Reshaping a minibinder against a DUF732 protein

The starting design is a 92-residue minibinder that lays its first helix across a largely helical face of its target, a DUF732 domain-containing protein from Geodermatophilaceae. All structures and binding outcomes here come from computation, not experiment.

The target sequence, possibly just one domain of the protein: MAACGGEADEEAVQTAPAAEPAEPTEPYDVYLEEMDSAGLTPEVKPDEAVSVAGNTCDNTLPEMREFLTTMQTLYTGTEYDHFLEGRAYFIDAYCPNIRVVYDAATEAVAGVIVPPAGS

The starting binder: NYKKELKRVKYILYFIMMVIQIALPKSGSRKSRKTLRELKSEAQSVYNEFRSFVRSIKEGKIDDPEEEQKKIADLQSRAKKIKEKLLEVIRQ

The middle of that helix covers the target's Phe67, Thr70, Met71, Leu74 and Tyr75, with salt bridges on either side, and the third helix adds support. Each variant is compared with the baseline, the best design so far.

What does Y11D/F15M/V19K/K83H do? The binder's Tyr11 touches the target's Asn59, Glu63 and Glu66, Phe15 and Val19 lie around the target's Thr70, and Lys83 pairs with target Glu66. The variant scores far below the baseline. It has no reliable placement on the target, and the blame cannot be divided among the substitutions.

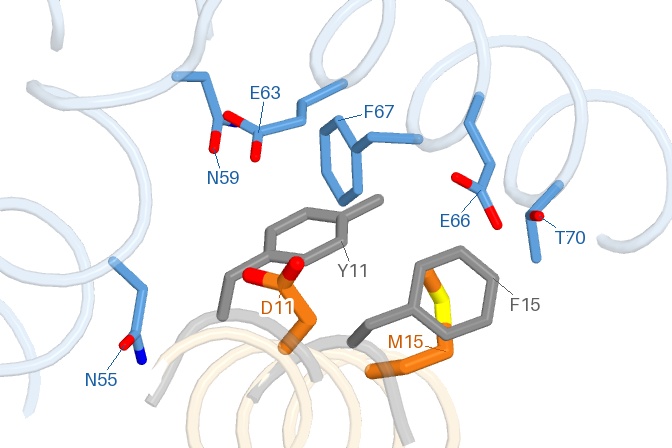
Y11D and F15M near target Glu63, Glu66, Phe67 and Thr70, with old side chains gray, new ones orange and target residues blue. Throughout, dashed lines are the polar contacts of just the one model drawn; the text goes by what most predictions agree on, which may be fewer bonds.

How does Y11F fare? The binder's Tyr11 rests against target Asn59 and Glu63, hydrogen bonding to the Glu63 backbone and to Glu66. The substitution is predicted to weaken binding greatly. Phenylalanine still touches Glu63 but makes neither bond, and binder Lys10 loses its hydrogen bond to target Gly54. The tyrosine hydroxyl probably helps locate this end of the helix.

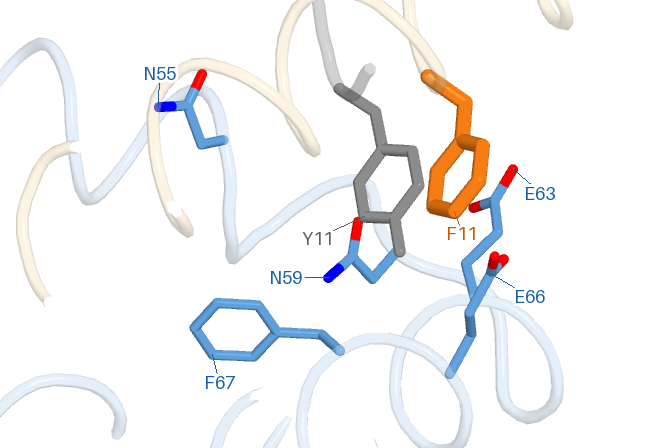
Y11F beside target Asn59, Glu63 and Glu66.

What about K7L/K10A/F15L/I90V? These binder positions originally graze target Asp58, bond to the Gly54 backbone, cover Phe67 and touch Leu74, respectively. The calculation strongly disfavors the combination. No trustworthy pose emerges, so the individual effects are unknown.

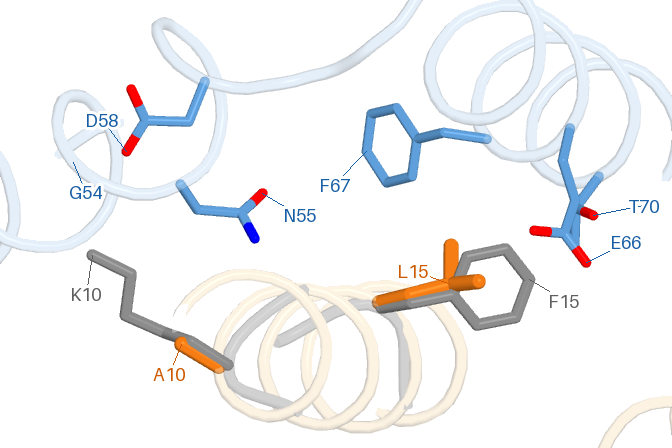
F15L and K10A, overlaid on the baseline's pose, near target Gly54, Asp58, Phe67 and Thr70.

Does I90L alter anything? Ile90, on the binder's third helix, leans against target Leu74. The variant scores about level with the baseline and is not kept. Leucine only brushes target Thr70 and Leu74, suggesting that a snug fit here matters little.

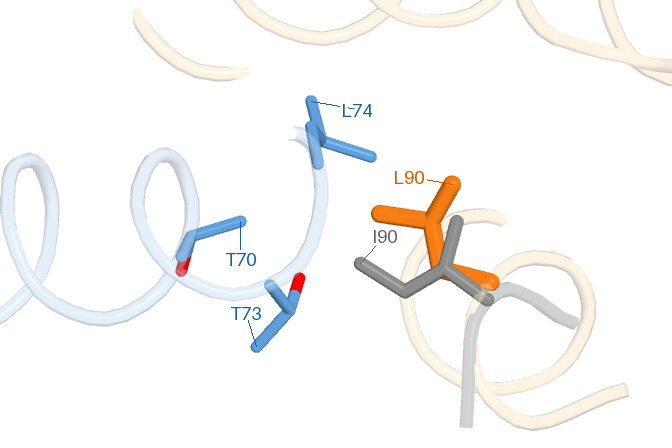
I90L near target Thr70, Thr73 and Leu74.

Where does Y11L lead? It replaces the binder's tyrosine, bonded to target Glu63 and Glu66, with a nonpolar branch. The result is expected to be a weaker binder. Leucine turns to target Asn55 and Asp58, and the tyrosine's bonds disappear, as does the bond from binder Lys10. New contacts from binder Met18 and Val19 may explain why the loss is milder than with phenylalanine.

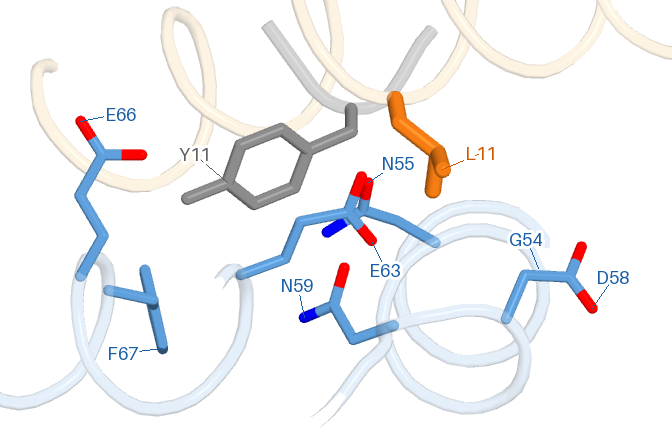
Y11L among target Asn55, Asp58, Asn59 and Glu63.

What follows from F15Y? The binder's Phe15 nestles against target Glu66, Phe67 and Thr70. Adding a hydroxyl is computed to be highly unfavorable. The model cannot settle on a binding position, perhaps because the site lacks room or a bonding partner for that group.

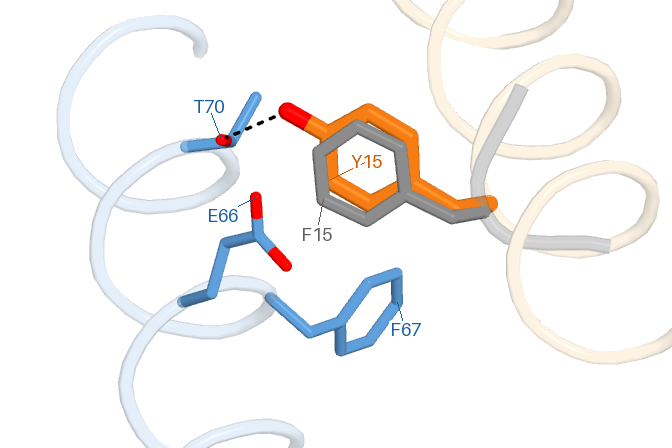
F15Y against target Glu66, Phe67 and Thr70.

How does K7W/R8L/Y11N/I22V compare? On the binder, Lys7 skims target Asp58, Arg8 and Tyr11 engage target Glu63, and Ile22 meets target Met71, Leu74 and Tyr75. This variant scores well below the baseline. Trp7 and Leu8 find no lasting partner, Asn11 holds only Glu63, and Val22 keeps isoleucine's neighbors. The lost polar contacts are plausible culprits, though none is isolated here.

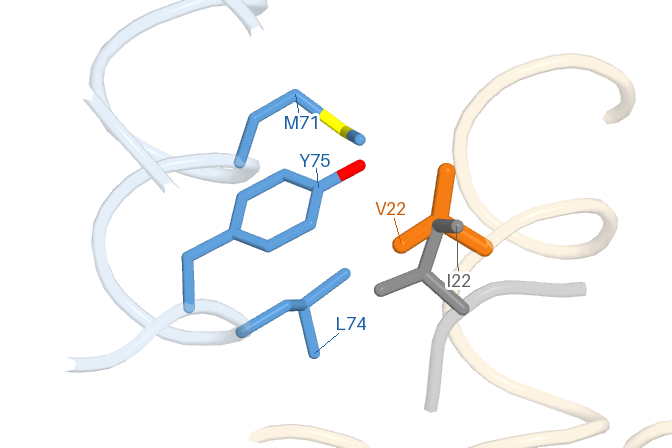
I22V against target Met71, Leu74 and Tyr75.

And K7M alone? The binder's Lys7 makes only glancing contact with target Asp58. The substitution is predicted to weaken binding sharply. Methionine grazes target Gly54 and Asp58, while binder Lys10 loses its bond to Gly54. Removing a positive charge near an acidic surface may contribute, but the contacts hardly explain so large a drop.

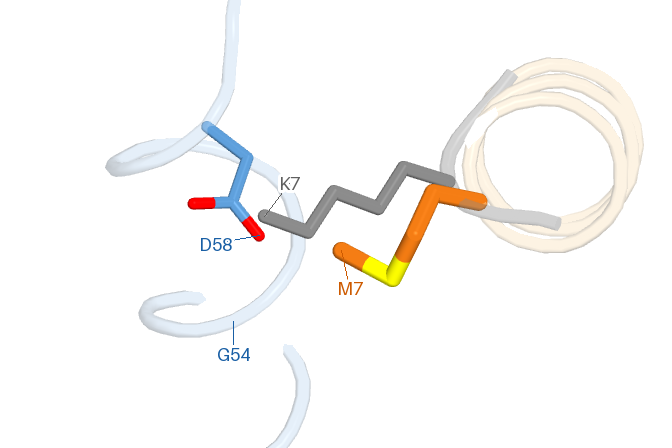
K7M near target Gly54 and Asp58.

What comes of Q21K? The binder's Gln21 has no consistent partner on the target. The substitution is predicted to strengthen binding, and this variant becomes the baseline. Lys21 forms a salt bridge with target Glu48, so the gain likely comes from giving an idle position a charge that complements its surroundings.

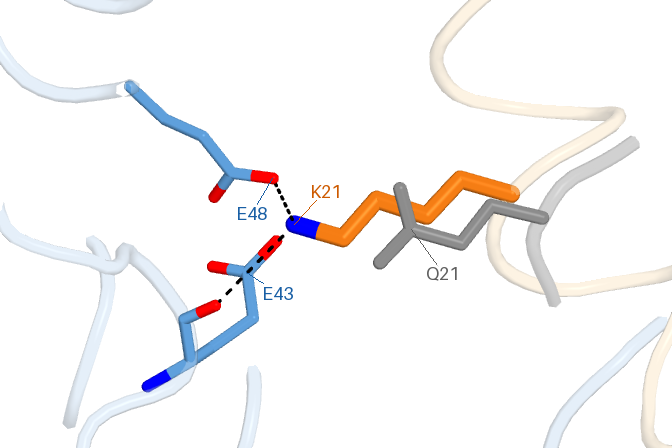
Q21K near target Glu43 and Glu48.

Does K4R make a difference? Lys4, near the start of the binder, makes no sustained contact. The calculation is essentially indifferent, and the baseline stays. Arginine finds no partner either. A hydrogen bond present in the baseline, from binder Tyr14 to target Arg87, disappears without apparent cost.

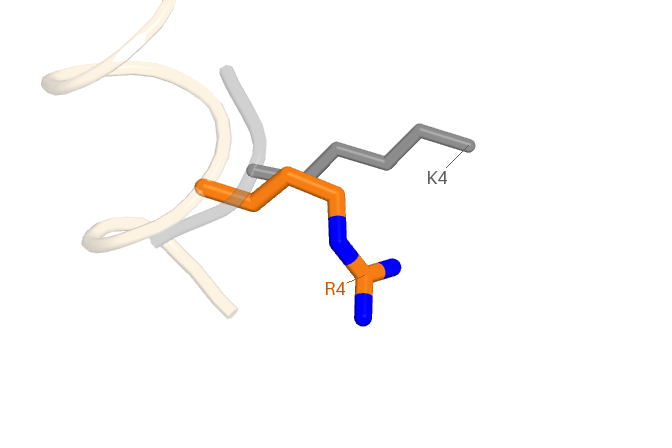
K4R, with no target residue close enough to be drawn.

How does Y11E turn out? The binder's Tyr11 still bonds to target Glu63 and Glu66. With glutamate there, the design is expected to be a much weaker binder. Those bonds are gone, and the new negative charge sits near target Asp58 and Glu63, probably adding repulsion.

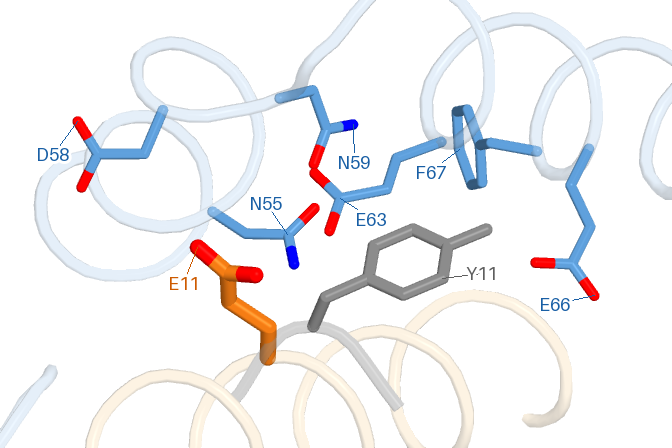
Y11E among target Asp58, Glu63 and Glu66.

What is the effect of I22L? In this baseline, the binder's Ile22 contacts target Leu74 and Tyr75. The swap is computed to be unfavorable. Leucine touches target Met71 and Tyr75, but both it and binder Ile90 lose contact with Leu74. Since the two side chains are equal in size, the branch point seems to matter.

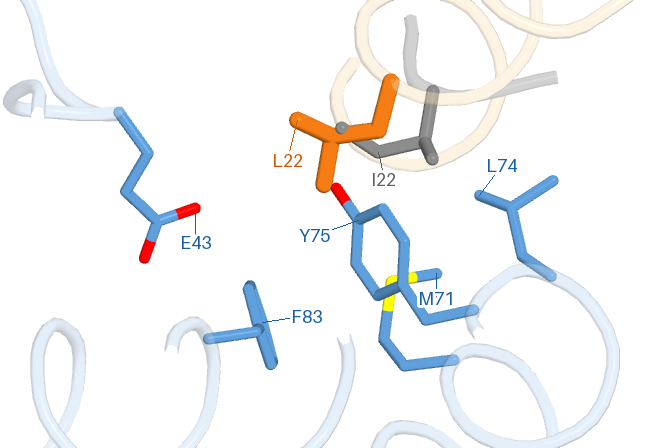
I22L beside target Met71, Leu74 and Tyr75.

What happens with F15A? This removes the binder's ring from target Glu66, Phe67 and Thr70. The calculation heavily disfavors it. As with tyrosine, no dependable pose results. Alanine presumably leaves a gap, and together the two variants suggest a site closely matched to phenylalanine.

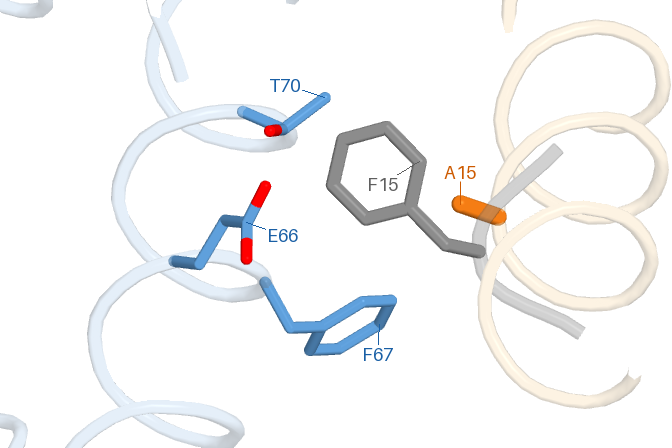
F15A facing target Glu66, Phe67 and Thr70.

How does K26Y do? The binder's Lys26 lies along target Leu74 and Tyr75 and forms a salt bridge with Glu79. The variant scores below the baseline. Tyrosine touches Tyr75 and Glu79 but gives up Leu74 and the charge pairing. Lysine probably suits this spot because it offers both a greasy stem and a positive tip.

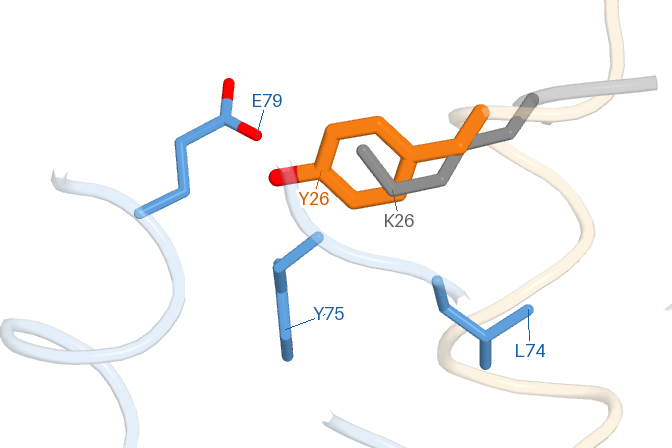
K26Y by target Leu74, Tyr75 and Glu79.

What does Y14G bring? The binder's Tyr14 presses against target Asn55 and Phe67 and hydrogen bonds to Arg87. The calculation favors the substitution, which is carried forward. Glycine scarcely reaches Asn55, but the backbone of binder Lys10 now bonds to that residue, and binder Arg8 regains its salt bridge with target Glu63. Although glycine usually destabilizes helices, removing the ring may let this one settle more comfortably.

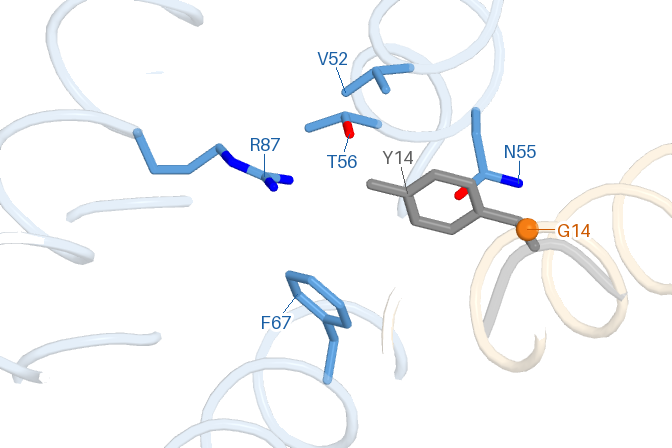
Y14G near target Asn55, Phe67 and Arg87.

Where does V19M/I22T/K83R/R91Q land? The binder's Val19 touches target Thr70, Ile22 sits by target Leu74, Lys83 pairs with target Glu66, and Arg91 grazes target Thr73. The set is computed to be strongly unfavorable. The first three positions keep their partners, but Gln91 has none, binder Ala23 leaves Leu74, and the Lys10 bond to Asn55 is lost. Polar threonine on a hydrophobic patch could be costly, though the contacts single out no cause.

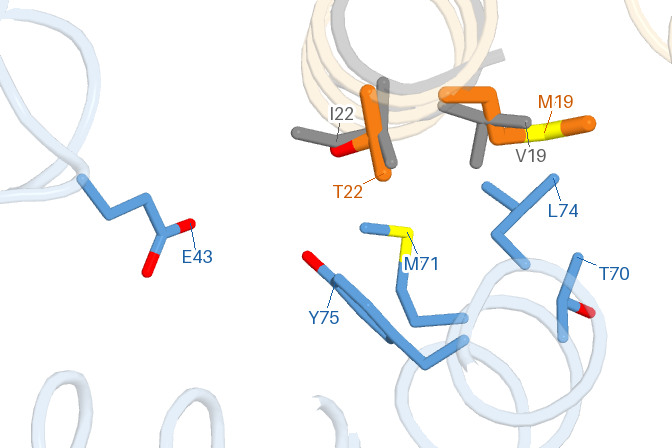
I22T and V19M near target Thr70, Met71, Leu74 and Tyr75.

What about M18E/I22V/A43Q/Q92M? The binder's Met18 lies against target Phe67 and Ile22 against target Met71, Leu74 and Tyr75, while binder Ala43 and Gln92 have no stable contacts. The variant scores above the baseline and replaces it. Glu18 touches target Val52 and Phe67 and forms a salt bridge with Arg87, despite the like charge of nearby target Glu43. Val22 keeps the same neighbors, Gln43 and Met92 remain unengaged, and binder Lys10 trades its Asn55 bond for a salt bridge with target Asp58. The new charge pairs are an appealing explanation, but no one substitution can take the credit.

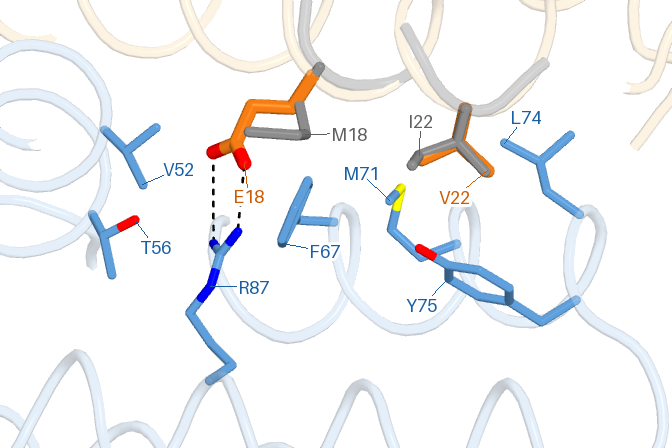
M18E and I22V near target Val52, Phe67, Leu74 and Arg87.

That variant is the best overall, carrying Y14G/M18E/Q21K/I22V/A43Q/Q92M. It is expected to be a far stronger binder than the starting design, and its interface is modelled with confidence.

The final sequence: NYKKELKRVKYILGFIMEVIKVALPKSGSRKSRKTLRELKSEQQSVYNEFRSFVRSIKEGKIDDPEEEQKKIADLQSRAKKIKEKLLEVIRM

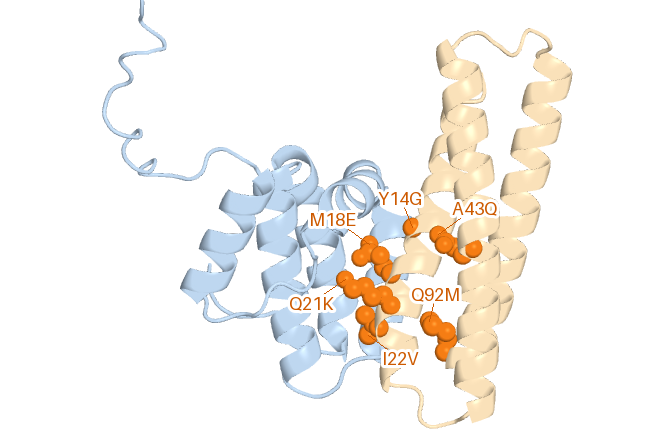
The final complex, with the target pale blue, the binder pale orange and side chains that differ from the start as orange spheres.

For this target, the predictions favor a helix with a nonpolar center and well-matched charges around it. Binder Phe15 against target Phe67 and binder Tyr11 bonded to target Glu63 and Glu66 appear to carry the interface, and no tested replacement matches either. Position 22 seems to suit isoleucine or valine, beside the small nonpolar Val19 and Ala23.

Around that center, the calculations favor lysine at binder positions 21 and 26, facing target Glu48 and Glu79, and at position 7 near target Asp58. The best design also pairs binder Arg8, Lys10 and Lys83 with target acids, and binder Glu18 with target Arg87, though these are not tested singly. Glycine is preferred to tyrosine at 14, while positions 4 and 90 tolerate conservative swaps. The predictions argue against losing the hydroxyl or adding an acid at 11, enlarging or shrinking the side chain at 15, using leucine at 22, and removing the positive charge at 7 or 26.